# Mutating a helical minibinder against a CaMKII association-domain protein

The site posed a problem of mixed chemistry. Methionines, prolines, leucines and aromatic rings lay among arginines, an aspartate and small polar groups, many of them on loops. A binder had to cover the nonpolar surface while accommodating the charges beside it. The target was a calcium/calmodulin-dependent protein kinase II (CaMKII) association-domain protein from an unclassified Candidatus Sulfopaludibacter, and the binder was a 90-residue minibinder that met it through its second and third helices.

Target sequence: MTKIMAACAVAALLSGDLAAADSDAGIAREIVAIERRVMDGWQKGDPGPALETSDREITYFHIMTDRRLDGLPALRALYEPYRGTPLFDRYEMLDPKVQVCGDVAVLTYNFVRRNGTAESRWNATQVYQRKKEGWRVIHSHWSMTRPAA

Starting binder sequence: FSKEFYEELAELLKKFSKLAEKIEKSGGKHKKKRKKYIMDMQDLIEEAYVLLFREYDKHHHHSEEDEEDYRQIKNGLHQLYQLIFRLLKE

Computed backbone of the complex, before any changes:
Amino acid sequence: MTKIMAACAVAALLSGDLAAADSDAGIAREIVAIERRVMDGWQKGDPGPALETSDREITYFHIMTDRRLDGLPALRALYEPYRGTPLFDRYEMLDPKVQVCGDVAVLTYNFVRRNGTAESRWNATQVYQRKKEGWRVIHSHWSMTRPAA
Amino acid sequence: FSKEFYEELAELLKKFSKLAEKIEKSGGKHKKKRKKYIMDMQDLIEEAYVLLFREYDKHHHHSEEDEEDYRQIKNGLHQLYQLIFRLLKE
Repeated sequence: MTKIMAACAVAALLSGDLAAADSDAGIAREIVAIERRVMDGWQKGDPGPALETSDREITYFHIMTDRRLDGLPALRALYEPYRGTPLFDRYEMLDPKVQVCGDVAVLTYNFVRRNGTAESRWNATQVYQRKKEGWRVIHSHWSMTRPAA
Repeated sequence: FSKEFYEELAELLKKFSKLAEKIEKSGGKHKKKRKKYIMDMQDLIEEAYVLLFREYDKHHHHSEEDEEDYRQIKNGLHQLYQLIFRLLKE
């Protein structure tokens, strides 16, 4: 095998591995940045970023609803009443992890929100899908973090 | 469930009720203060959920009475969440 053929083979392997890693890492940073913009919106009493990031056919679970919400109109009806009212004065997204599979990315994290001395802790699953207009949440699931026994 | 649990839950609901009274007496005036009271009420309901889950999770097995209380308390907290949502829409 000539030096040129060996170098090409190594370069192809490294390029493929590095391209895949860069793509996933880049997607992860983009998804976390979107989620932070959504949370910054909630902190200012603005559901706009959350609604703009939500797909028209989003499905949604949360303890405050008695069943799965289907579609953006239902989610807007849940979110819009909070406009002008910050959900929290401080938040933390703990240990966010993004698992990329094609045009879908699953973001999971633990979430802490605080108002003065009040605090609540949540588990978040946000399923993003790449659309023509950018990444959109197609499924959102929130559960309250169970306290230690 | 423990006596301490029921006492703590009652205290949270008492605070919730006092905030609800403040909203009722204001008659819709002072919209910013009204929204703050509503968010404080939501924080109390979330705290009550944590209290309930902590108490329930202490044991692997529960009496039929405790299982019924768990269901009734959880349903009541859900209904209070629905009240919060209605208050925010006004």

All structures and outcomes here came from computation, and none from measurement. Each round mutated the running best and was compared with it.

## Round 1: E46P + K89D

Binder E46, in helix 2, formed a salt bridge with target R113, hydrogen-bonded to S120 and lay against W122 and M144. Binder K89, in helix 3, touched target P81.

The variant ranked far worse, and no reliable binding mode emerged. Proline removed the carboxylate and may have distorted the helix, although the charge reversal at position 89 could also have contributed.

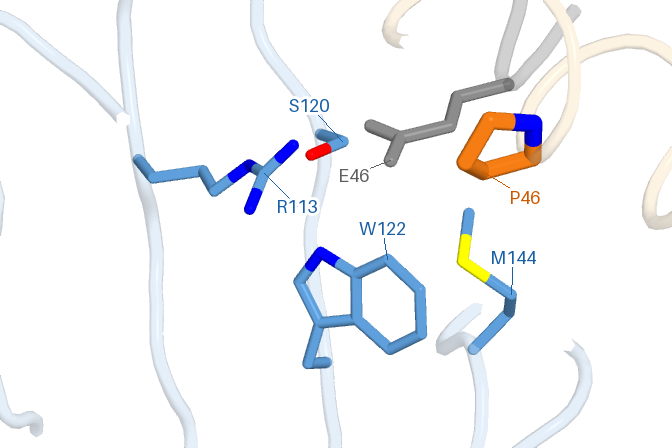
E46P is shown with target R113, S120, W122 and M144, with the old side chain in gray, the new one in orange and target residues in blue. In every panel, a dashed line is a polar contact in that particular model; the text follows the consensus of the predictions, so the two can differ.

## Round 2: D43N + D57E

Both aspartates sat in helix 2. Binder D43 paired with target R113, hydrogen-bonded to N115 and touched A118, while binder D57 paired with target R146.

Predicted binding was weaker. N43 only grazed target N115, whereas E57 kept the salt bridge to R146. Binder E46 and F53 also lost contact with target M144 and R146, respectively. Neutralizing position 43 was a plausible cause, but was not tested alone.

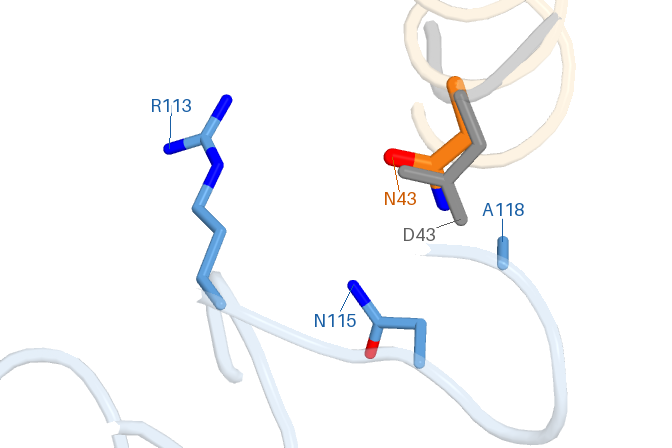
D43N is shown with target R113, N115 and A118.

## Round 3: M39I

Binder M39, in helix 2, rested against target Y82, T85 and L87.

This mutation ranked better and entered the running best. Of those partners, I39 kept only Y82. Binder H78 gained a hydrogen bond to target D66, while binder D43 lost its salt bridge to target R113 and binder E46 lost contact with target M144. These contacts did not readily explain the gain.

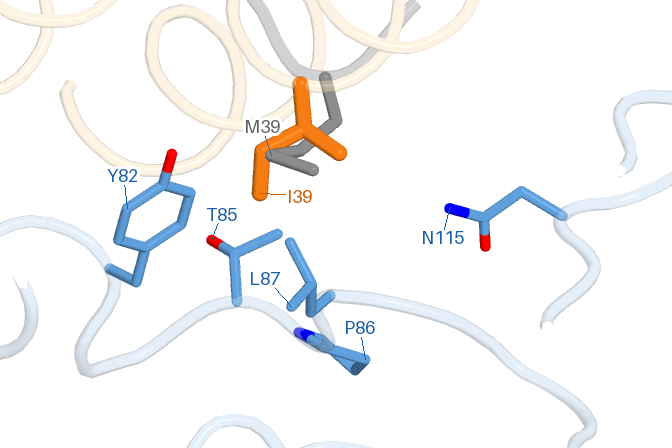
M39I is shown with target Y82, T85, P86, L87 and N115.

## Round 4: F53W + Q82K

Binder F53, in helix 2, covered target M144, R146 and P147. Binder Q82, in helix 3, hydrogen-bonded to the backbone of target M64.

Predicted binding was stronger, and both mutations were carried forward. W53 met the same residues with a larger ring, K82 formed a salt bridge with target D66, and binder E46 regained target M144. Broader aromatic coverage, the new charge pair or both may have helped.

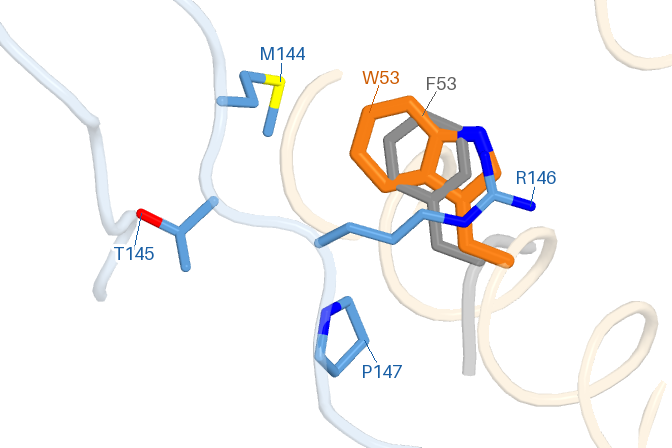
F53W is shown with target M144, T145, R146 and P147.

## Round 5: E46R + F85L

Binder E46 still paired with target R113 and contacted S120, W122 and M144. Binder F85, in helix 3, lay against target M64 and L78.

The pair ranked far worse, and the binder could not be placed with confidence. A positive charge facing target R113 was the likely difficulty, though the effect of the smaller leucine could not be separated.

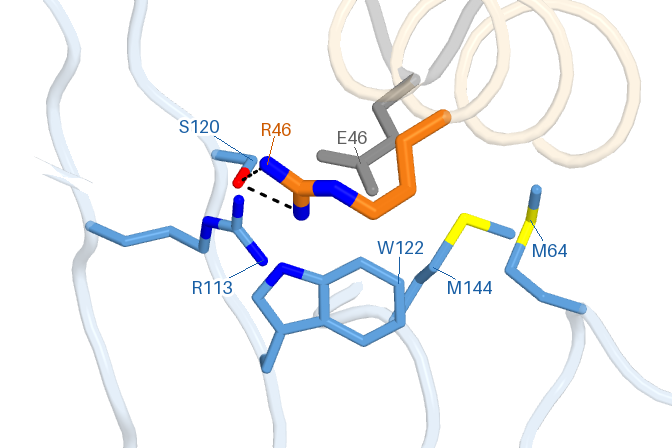
E46R is shown with target M64, R113, S120, W122 and M144.

## Round 6: S26I

Binder S26, in helix 1, had no persistent contact with the target.

The ranking was essentially unchanged, and the mutation was not kept. I26 also stayed clear of the target, which probably explained the result. New contacts from binder K35 to target Y82 and binder K36 to target T85 brought no evident benefit.

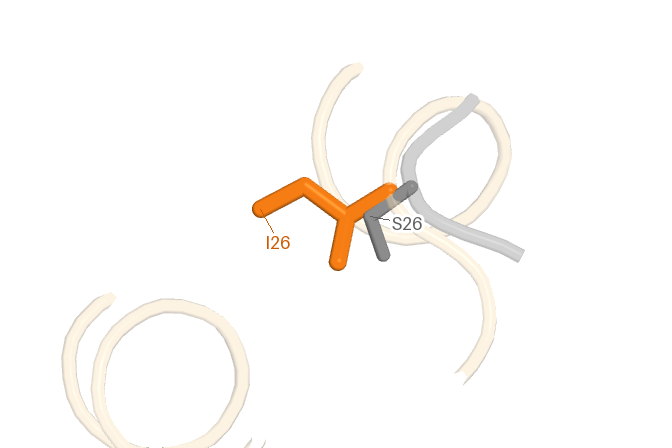
S26I is shown with no target residue close enough to be drawn.

## Round 7: H61E + L88M

Binder H61 sat in a loop with no steady partner on the target. Binder L88, in helix 3, touched target Y82 in the running best.

Predicted binding stayed about the same, so neither mutation was adopted. E61 found no partner, while M88 reached both target P81 and Y82. Binder D43 recovered its salt bridge to target R113, but binder Q42 and K89 lost packing against target Y82 and P81, respectively. The gains and losses may have cancelled.

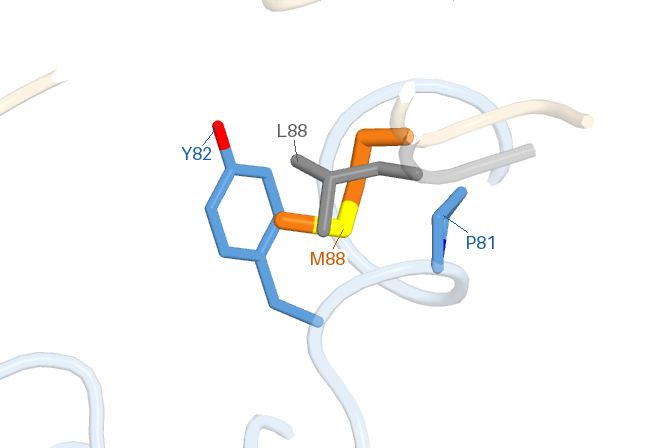
L88M is shown with target P81 and Y82.

## Round 8: F85P + L88M

Binder F85 contacted target M64 and L78, and binder L88, about one helical turn away, contacted target Y82.

The variant ranked better and became the running best. P85 retained both partners, and M88 spanned target P81 and Y82. Binder H78 gained a hydrogen bond to the backbone of target I63, and binder Y81 reached target H62. In helix 2, binder K35, Q42 and V50 gave up some contacts.

Because L88M had brought no gain in round 7, the proline was the likelier driver, alone or together with the methionine. Proline usually disrupts helices, but here its compact ring or a local bend may have let helix 3 settle closer.

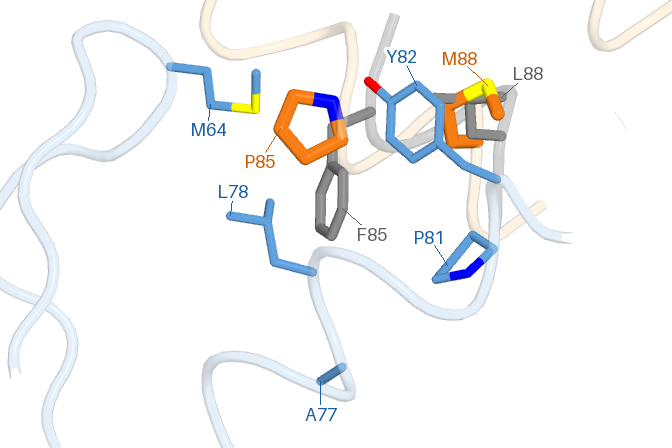
F85P + L88M is shown with target M64, A77, L78, P81 and Y82.

## Round 9: E46R + K89L

Binder E46 held its salt bridge to target R113 and its hydrogen bond to S120. Binder K89 now only brushed target A77 and P81.

Predicted binding was far weaker. R46 kept the bond to target S120 and the contacts with W122 and M144, but brought its positive charge close to R113. L89 touched target P81, while binder H78, Y81 and P85 each lost an interaction. Repulsion in place of a salt bridge was the most plausible explanation.

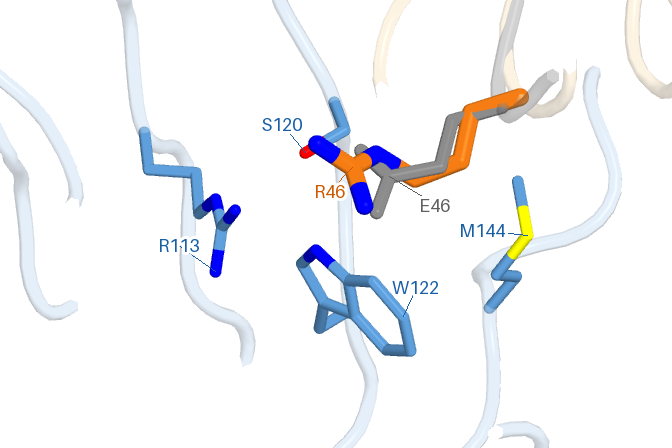
E46R is shown with target R113, S120, W122 and M144.

## Round 10: K89Q

Binder K89, near the end of the chain, made only glancing contact with target A77 and P81.

The variant ranked level with the running best and was set aside. Q89 hydrogen-bonded to the backbone of target A77, but such a bond at the rim may offer little over one to water.

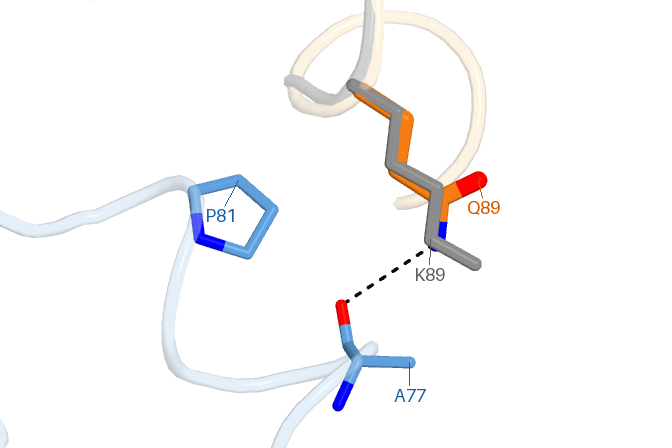
K89Q is shown with target A77 and P81.

## Round 11: K36R

Binder K36, in helix 2, skimmed target T85.

No appreciable change in predicted binding followed, and the lysine was retained. R36 hydrogen-bonded to the backbone of target P86, and binder I39 reached target L87. The mutation preserved the charge and apparently affected only the periphery.

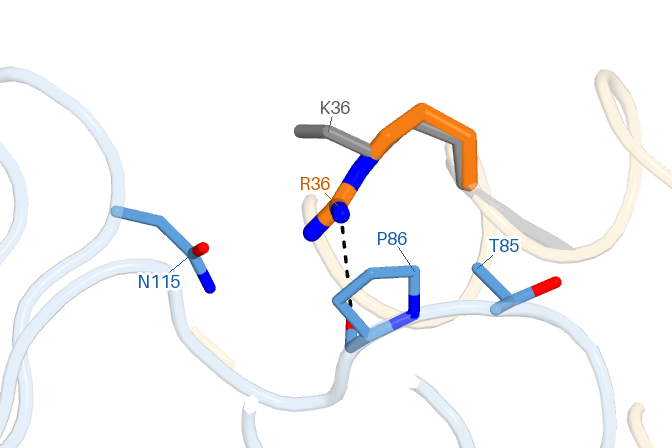
K36R is shown with target T85, P86 and N115.

## Round 12: K35R + M88I

Binder K35, in helix 2, hydrogen-bonded to the backbone of target P81 and touched T85. Binder M88 lay across target P81 and Y82.

This combination ranked worse. R35 moved to target G84 and T85, hydrogen-bonding to the latter, and I88 kept the methionine's partners. Despite some gains elsewhere, binder Y81 lost target H62 and binder P85 lost target L78. The branched isoleucine may have shifted helix 3, but neither mutation was isolated.

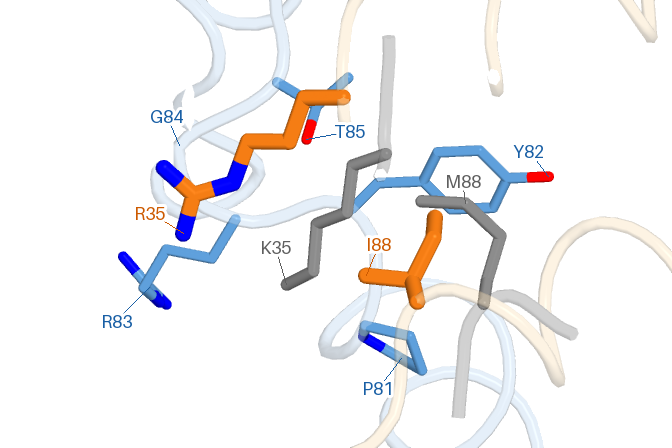
K35R + M88I is shown with target P81, Y82, R83, G84 and T85.

## Round 13: H61E

Binder H61 remained in its loop, without lasting contact with the target.

Predicted binding was much as before, and the mutation was dropped. E61 likewise made no steady contact, consistent with a position outside the interface.

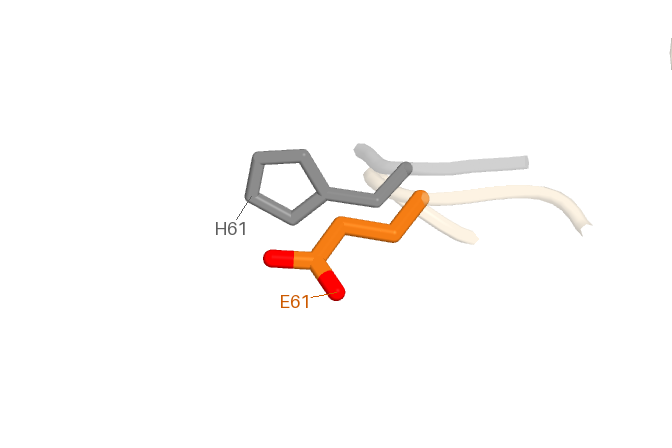
H61E is shown with no target residue near enough to be drawn.

## Round 14: Y49R + M88W

Binder Y49, in helix 2, rested on target I63 and M144, and binder M88 on target P81 and Y82.

The result ranked far worse, with no dependable model of the complex. Arginine would have placed a charge against nonpolar side chains, and tryptophan may have been too bulky at position 88. Either could have been responsible.

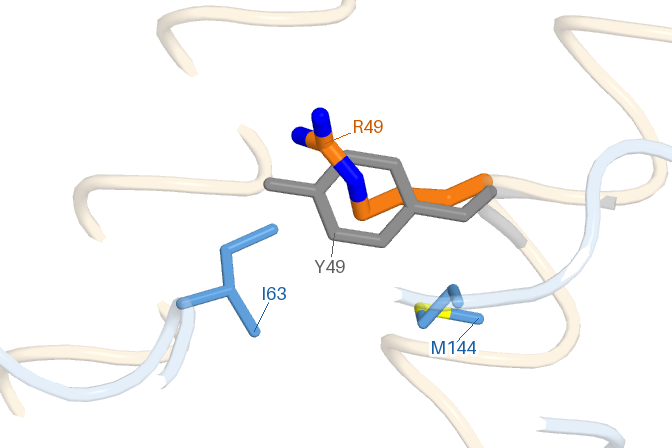
Y49R is shown with target I63 and M144, with the variant laid onto the earlier design's pose.

## Round 15: E46R + D57E

Binder E46 paired with target R113 beside S120, W122 and M144. Binder D57 paired with target R146 and touched A149.

Predicted binding was much weaker, and the binder's placement was uncertain. E57 had preserved its salt bridge in round 2, whereas E46R had now accompanied a large decline with three different partner mutations. This pointed to the charge reversal.

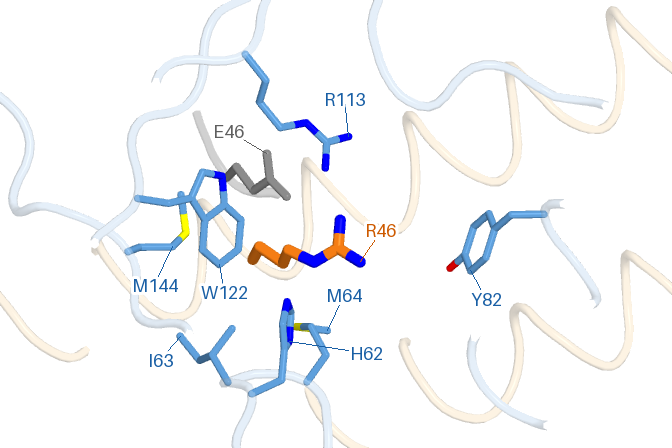
E46R is shown with target H62, I63, M64, Y82, R113, W122 and M144.

## Round 16: K35E + M88E

Binder K35 donated a hydrogen bond to the backbone of target P81 and touched T85, while binder M88 covered target P81 and Y82.

The variant ranked far worse and yielded no trustworthy binding mode. Glutamate could not replace lysine as a donor, and at position 88 it would have put a charge against the target's proline and tyrosine rings. The two effects were not separable.

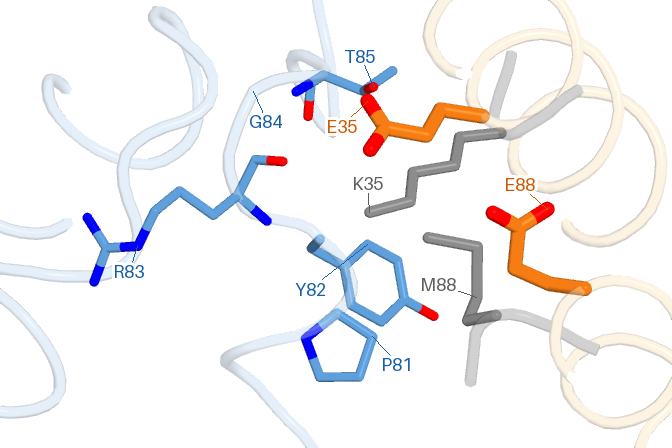
K35E + M88E is shown with target P81, Y82, R83, G84 and T85, with the variant laid onto the earlier design's pose.

## The final design

The best design came from round 8 and carried M39I + F53W + Q82K + F85P + L88M. It ranked far better than the start, and its interface was predicted with confidence.

Final binder sequence: FSKEFYEELAELLKKFSKLAEKIEKSGGKHKKKRKKYIIDMQDLIEEAYVLLWREYDKHHHHSEEDEEDYRQIKNGLHQLYKLIPRLMKE

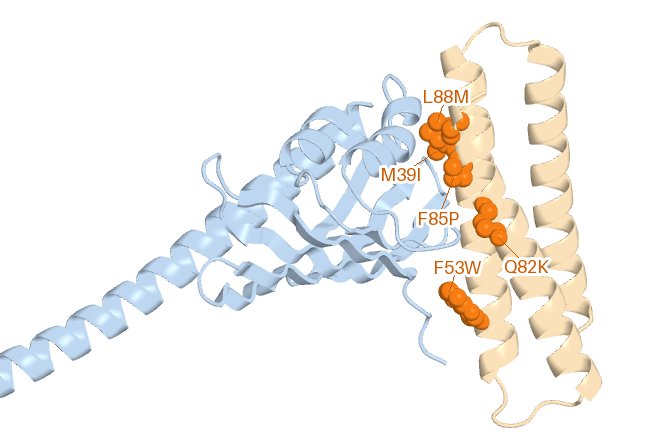
The whole final complex is shown with the target in pale blue, the binder in pale orange and the side chains that differ from the start as orange spheres.

## What the predictions favored

The predictions favored complementary charges, above all binder E46 opposite target R113 and S120. Binder D57 paired with target R146, and binder K82 with target D66. Polar support came from binder K35 at the target P81 backbone, Q42 at target Y82, D43 at target N115 and H78 at the target I63 backbone.

Aromatic side chains covered much of the nonpolar surface: binder Y49 on target I63 and M144, binder W53 on target M144, R146 and P147, and binder Y81 on target H62 through M64. Smaller nonpolar residues suited the rest, with binder I39 on target Y82 and T85, binder P85 on target M64 and L78, and binder M88 on target P81 and Y82.

The clearest thing to avoid was arginine at binder position 46. Proline there, arginine at 49, glutamate at 35, and glutamate or tryptophan at 88 also appeared in far worse designs, though only in paired mutations. Single mutations away from the interface (binder positions 26 and 61) or at its rim (36 and 89) left predicted binding about the same, even when they added a hydrogen bond.